# Designing a minibinder against a Pyricularia Cyanovirin-N domain

A methionine flanked by glycines sits in a loop of our target, a Cyanovirin-N domain-containing protein from Pyricularia. Beside it lie a strand bearing an isoleucine and a patch rich in acidic residues.

Target sequence: MQFKTIVVSLGLFALHASATRYCQVELHADGGMGWIKLQDAILVRPGRAGKFLTDEYTVNLRTDSACNIKGKTLEGRFDYEDWKLTSIMVDV

Starting minibinder, 93 residues: NSPNEVEVTREDDDFTLTLIVSVDEPVRILVDGEEVSGEYVREIEEKAREYFEKLRELLRQGRVEEVRRPIRKFLKVIRIYIREYLRALRERQ

All structures here are computed, and each effect comes from a model's assessment of the interface, not from measurement. Every variant is a set of binder substitutions made on the best design so far and compared with it.

## P70T, K76H and Y81L

In the binder's third helix, Pro70 rests against the target's Gly32 and Met33, Lys76 hydrogen-bonds to its Asp79 backbone, and Tyr81 to its Lys37 and Leu38 backbone. On this prediction, the three substitutions would make binding much weaker. No reliable pose emerges. Leucine cannot make tyrosine's side-chain hydrogen bonds, but the blame cannot be apportioned.

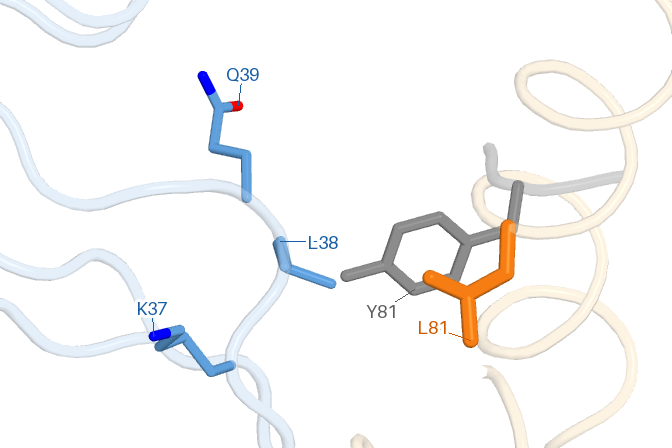
Y81L beside Lys37, Leu38 and Gln39, with the old side chain gray, the new one orange and target residues blue. The close-ups each come from a single predicted structure, whose polar contacts are dashed; some don't hold up in repeat predictions, and the text doesn't count them.

## R83D

Binder Arg83, in the third helix, forms a salt bridge with the target's Glu56, though it also lies near the target's Arg77. When R83D is introduced, the modelled complex is weaker. Its placement is uncertain; probably an attraction to Glu56 has become a repulsion.

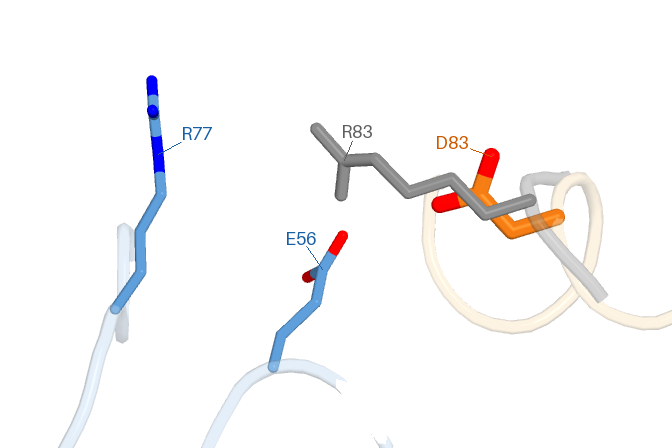
R83D with the target's Glu56 and Arg77.

## K54L, P70R and F74W

Binder Lys54, in the second helix, hydrogen-bonds to the backbone of target Met33, Pro70 touches the same loop, and Phe74 lies against target Ile36. Put simply, this trio is predicted to make the binder stick far less tightly. The model cannot dock it convincingly. Two larger side chains may crowd the site, while leucine gives up the hydrogen bond.

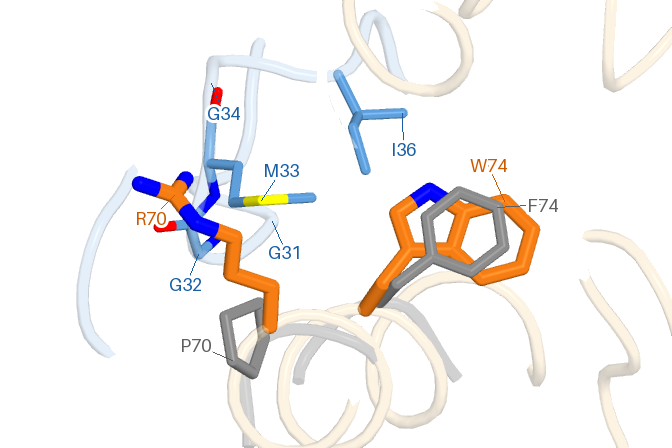
F74W and P70R, laid onto the earlier pose, with target residues Gly31 to Gly34 and Ile36.

## S37P, A48D and Y81W

Binder Ser37 is a loop residue with no lasting target contact. Ala48, in another loop, touches target Ile36, and Tyr81 lies along target Leu38. With these substitutions we likely have a better binder, by the calculation, and all three are carried forward.

Pro37 stays clear of the target and Asp48 still meets Ile36. Trp81 covers both Ile36 and Leu38 and keeps the hydrogen bond to the Leu38 backbone, although the binder's Lys47 loses its salt bridge to target Asp40. A broader ring with a hydrogen-bond donor plausibly suits this surface, but its contribution is not isolated.

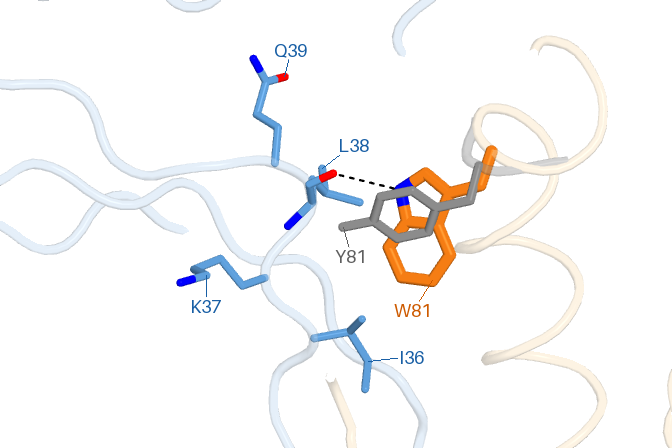
Y81W with the target's Ile36, Lys37, Leu38 and Gln39.

## K73Q

Binder Lys73, in the third helix, makes a salt bridge with target Asp30 and leans on Gly31. On this prediction, K73Q would make binding much stronger, so it is kept.

Gln73 gives up the salt bridge, stays against Gly31 and gains a backbone hydrogen bond with target Tyr80. Elsewhere, binder Lys47 recovers Asp40 and binder Asp13 pairs with target Arg77, while a few nonpolar contacts lapse. My inference is that a shorter, neutral, polar side chain lets the helix seat better.

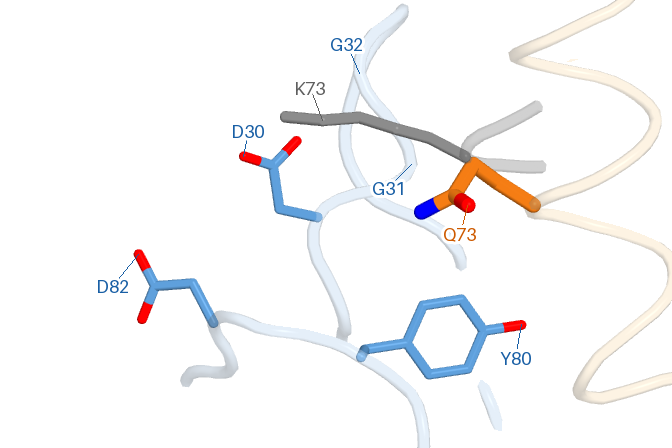
K73Q among the target's Asp30, Gly31, Gly32, Tyr80 and Asp82.

## L58W, Q73L and W81F

Binder Leu58, in the second helix, touches target Met33, while Gln73 and Trp81 hydrogen-bond with target Tyr80 and Leu38, respectively. When these substitutions are introduced, the predicted complex is far weaker. There is no dependable structure to inspect, but neither leucine nor phenylalanine has a side-chain donor, and tryptophan may be too bulky beside Met33.

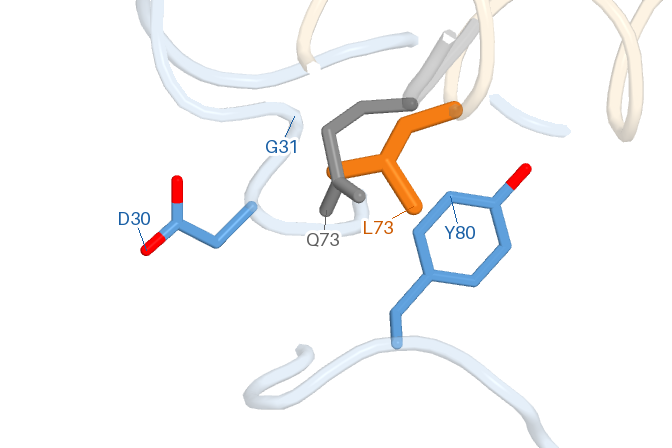
Q73L with the target's Asp30, Gly31 and Tyr80.

## K54R, R69F and K76D

Binder Lys54 holds target Met33, Arg69 in the third helix only grazes Gly32, and Lys76 lies against target Asp79 and Tyr80. Put simply, the variant is expected to stick much less tightly, and its pose is unresolved. An aspartate facing the target's Asp79 is a reasonable suspect, though not tested alone.

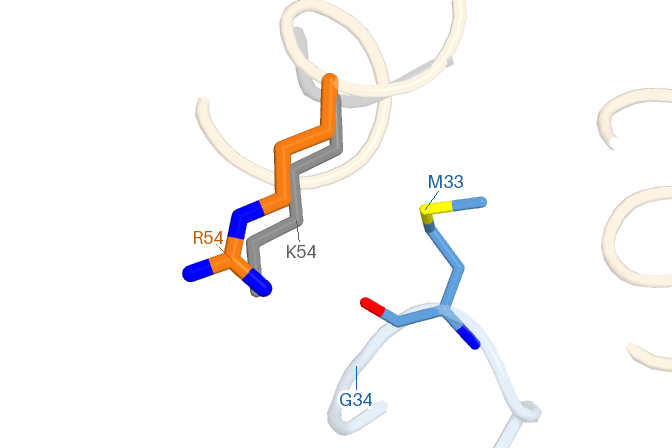
K54R, laid onto the earlier pose, with the target's Met33 and Gly34.

## Y51V, F74M and R87E

Binder Tyr51, in the second helix, spreads across target Gly31, Met33, Gly34 and Ile36, hydrogen-bonding to the Gly31 backbone. Phe74 also meets Ile36, and Arg87 pairs with target Asp55. The calculation makes this likely a far poorer binder, with no settled binding mode. Losing two aromatic rings and reversing a paired charge could each contribute.

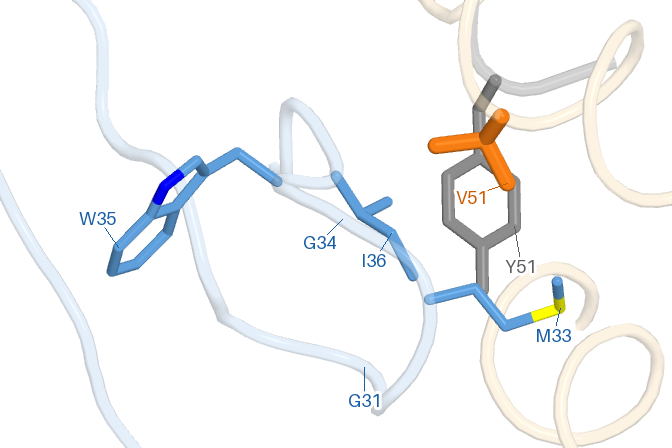
Y51V with the target's Gly31, Met33, Gly34, Trp35 and Ile36.

## K54V, L58K and P70D

Binder Lys54, Leu58 and Pro70 all surround the target's Met33. On this prediction, the substitutions would weaken binding greatly. The model finds no trustworthy arrangement, perhaps because two new charges now line what was a largely nonpolar cradle for the methionine.

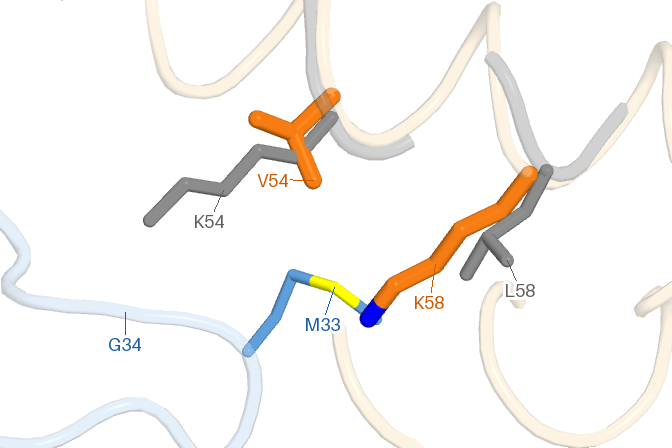
K54V and L58K, laid onto the earlier pose, beside the target's Met33 and Gly34.

## K47R

Binder Lys47, in the first helix, lies against target Lys37 and forms a salt bridge with Asp40. When K47R is introduced, the computed complex is weaker.

Arg47 reaches the target's Gln39 and Lys37 backbone but misses Asp40. Binder Trp81 also loses its hold on Leu38, and Val77 its nonpolar contact with target Tyr80. In this setting, the larger side chain seems to unsettle its neighbours.

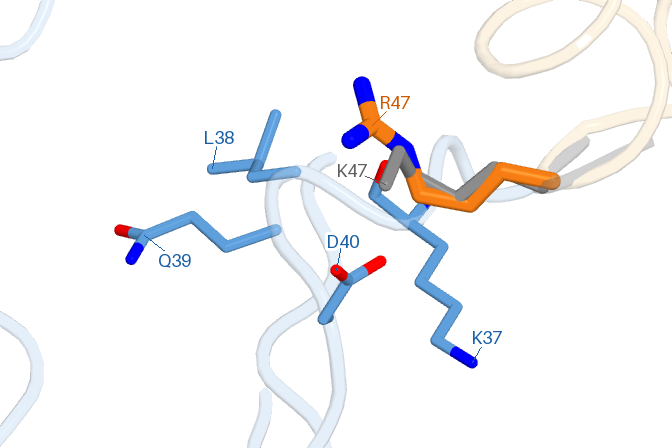
K47R with the target's Lys37, Leu38, Gln39 and Asp40.

## D48K

Binder Asp48 now touches target Ile36 and Lys37 and hydrogen-bonds to the Lys37 backbone. Put simply, D48K is predicted to make the binder stick far less tightly. No credible pose remains. A lysine side chain cannot accept a hydrogen bond, and it would probably put a positive charge beside the target's own lysine.

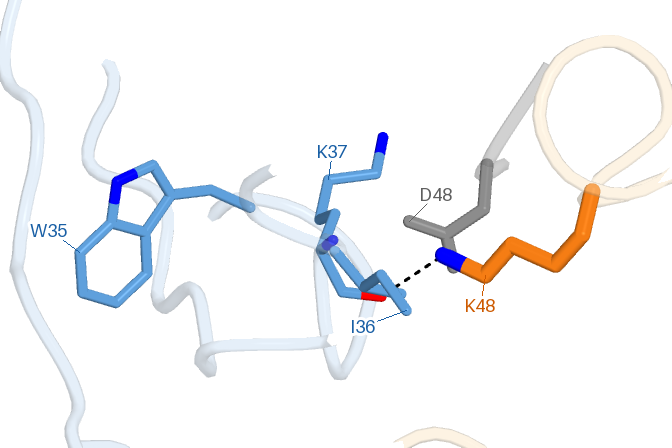
D48K with the target's Trp35, Ile36 and Lys37.

## K54R

Binder Lys54 lies along target Met33 and hydrogen-bonds to its backbone. With K54R, the binder is likely on par with the best design so far in predicted binding, and lysine stays. Arginine preserves both interactions, as befits another long donor. This suggests that the earlier loss with K54R, R69F and K76D owed more to the other two.

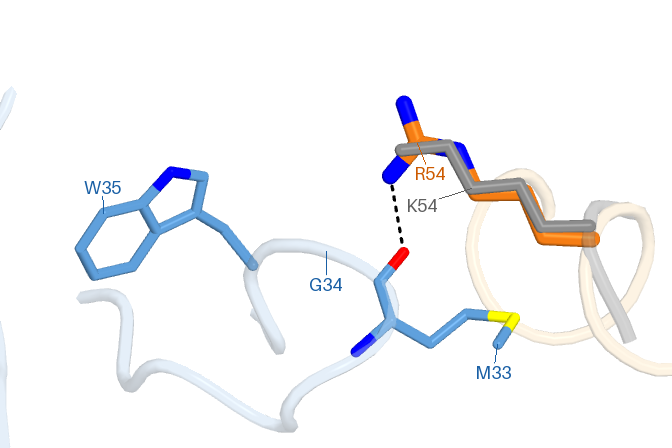
K54R with the target's Met33, Gly34 and Trp35.

## P70L

Binder Pro70 sits against target Met33. On this prediction, P70L would make binding much weaker, leaving no well-defined pose. Leucine is also nonpolar, so proline's compact shape or backbone constraint probably matters. That fits the earlier variants carrying threonine, arginine or aspartate here.

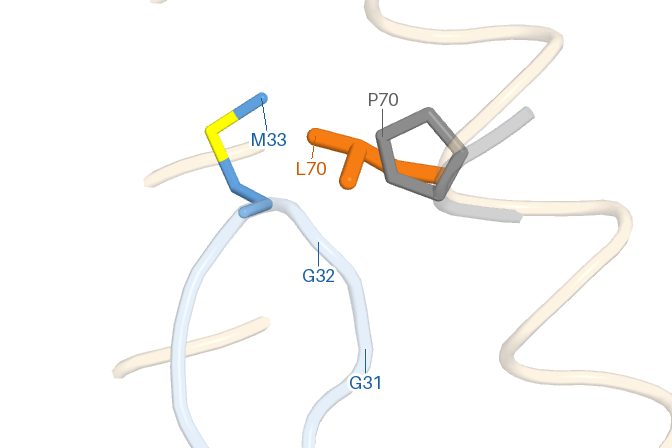
P70L, laid onto the earlier pose, with the target's Gly31, Gly32 and Met33.

## K47R, I78L and R92L

Binder Lys47 pairs with target Asp40, whereas Ile78 and Arg92, in the third helix, have no persistent target contact. When all three substitutions are introduced, the modelled complex is tighter, and they are carried forward.

This time Arg47 keeps the Asp40 salt bridge while touching Lys37 and Gln39, though binder Asp13 loses target Arg77. Neither leucine engages the target. Since K47R alone was unfavorable, one or both may adjust the helix to accommodate it; the contacts do not show how.

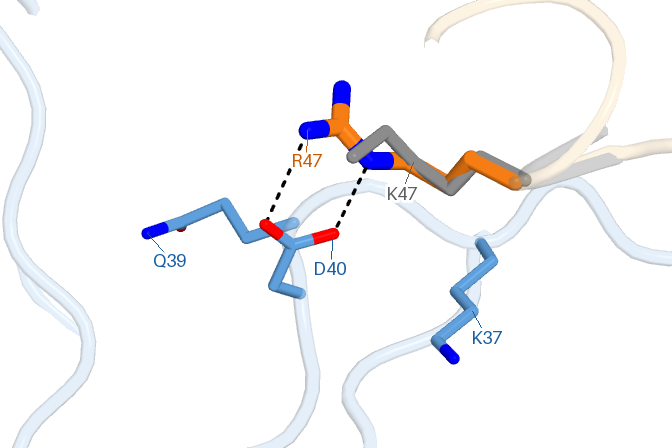
K47R with the target's Lys37, Gln39 and Asp40.

## L55D, R79P and R87E

Binder Leu55 touches target Met33, Arg79 bridges to target Glu56 and Asp79, and Arg87 to Asp55. Put simply, this variant is expected to stick far less tightly, and it cannot be placed reliably. Each change has a plausible cost: a charge against methionine, a proline within a helix, and an acid facing an acid.

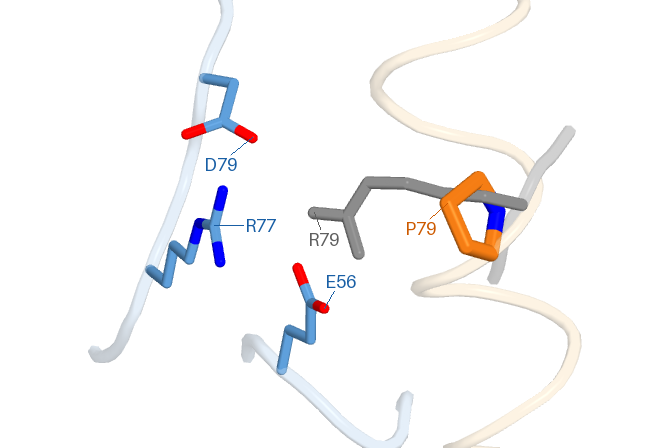
R79P, laid onto the earlier pose, with the target's Glu56, Arg77 and Asp79.

## R69Y, I80K and R83K

Binder Arg69 skims the target's Gly31 and Gly32, Ile80 nestles against its Thr54, Glu56 and Tyr57, and Arg83 pairs with Glu56. By the calculation, these substitutions likely give a much poorer binder.

Tyr69 remains peripheral, Lys80 merely brushes target Leu38 and Gln39, and Lys83 makes no sustained contact. This stretch of helix appears to lose both a hydrophobic anchor and a salt bridge, although their effects cannot be separated.

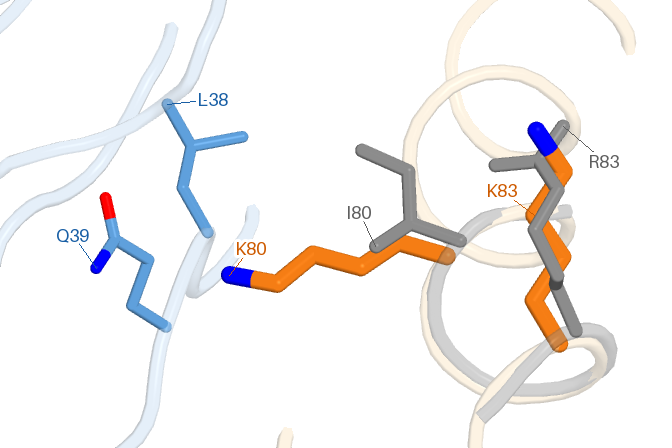
I80K and R83K near the target's Leu38 and Gln39, with the old binder laid onto the new pose.

## E84D

Binder Glu84, in the third helix, sits near the like-charged target Asp55. On this prediction, E84D would make binding essentially no different, and glutamate stays. Asp84 remains near Asp55, so shortening the side chain presumably leaves the repulsion much as it was.

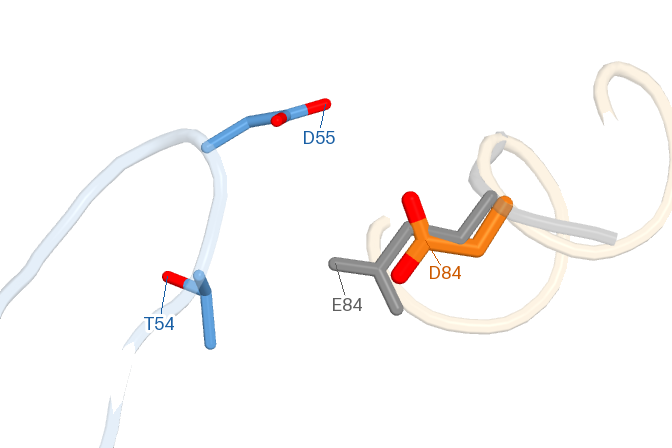
E84D with the target's Thr54 and Asp55.

## The final design

The best design overall carries S37P, K47R, A48D, K73Q, I78L, Y81W and R92L. It is predicted to bind far better than the start, with a confidently modelled interface.

Final sequence: NSPNEVEVTREDDDFTLTLIVSVDEPVRILVDGEEVPGEYVREIEERDREYFEKLRELLRQGRVEEVRRPIRQFLKVLRIWIREYLRALRELQ

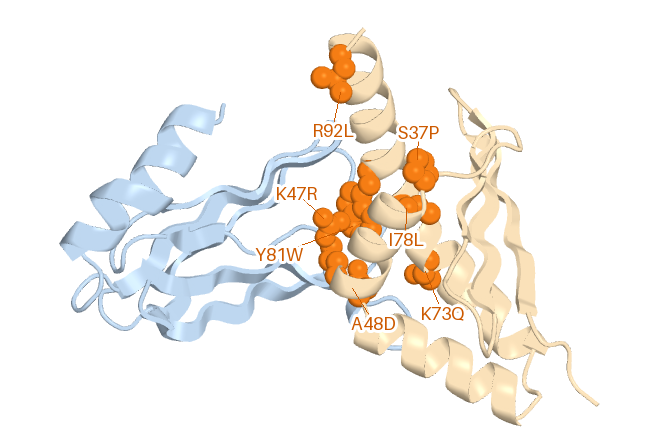
The final complex, with the target pale blue, the binder pale orange and side chains that differ from the start as orange spheres.

## What this target wants

The predictions favor a snug, largely nonpolar cradle around target Met33, built from binder Tyr51, Leu55, Leu58 and especially Pro70, with a long lysine or arginine at 54. They favor neutral, polar glutamine at binder position 73 and aspartate over lysine at 48. Arginine at 47 helps, if at all, only in the variant with Leu78 and Leu92.

With support mainly from contacts and combined substitutions, they also favor binder Phe74 against target Ile36, Trp81 against Leu38, and Ile80 against Thr54 and Tyr57. Binder Lys76, Arg79, Arg83 and Arg87 supply positive charge toward the target's Asp79, Glu56 and Asp55.

The changes to avoid, on these predictions, are replacing Pro70, putting new charges into the methionine cradle, removing the aromatic hydrogen-bond donors, and turning the basic residues that face the acidic patch into acids.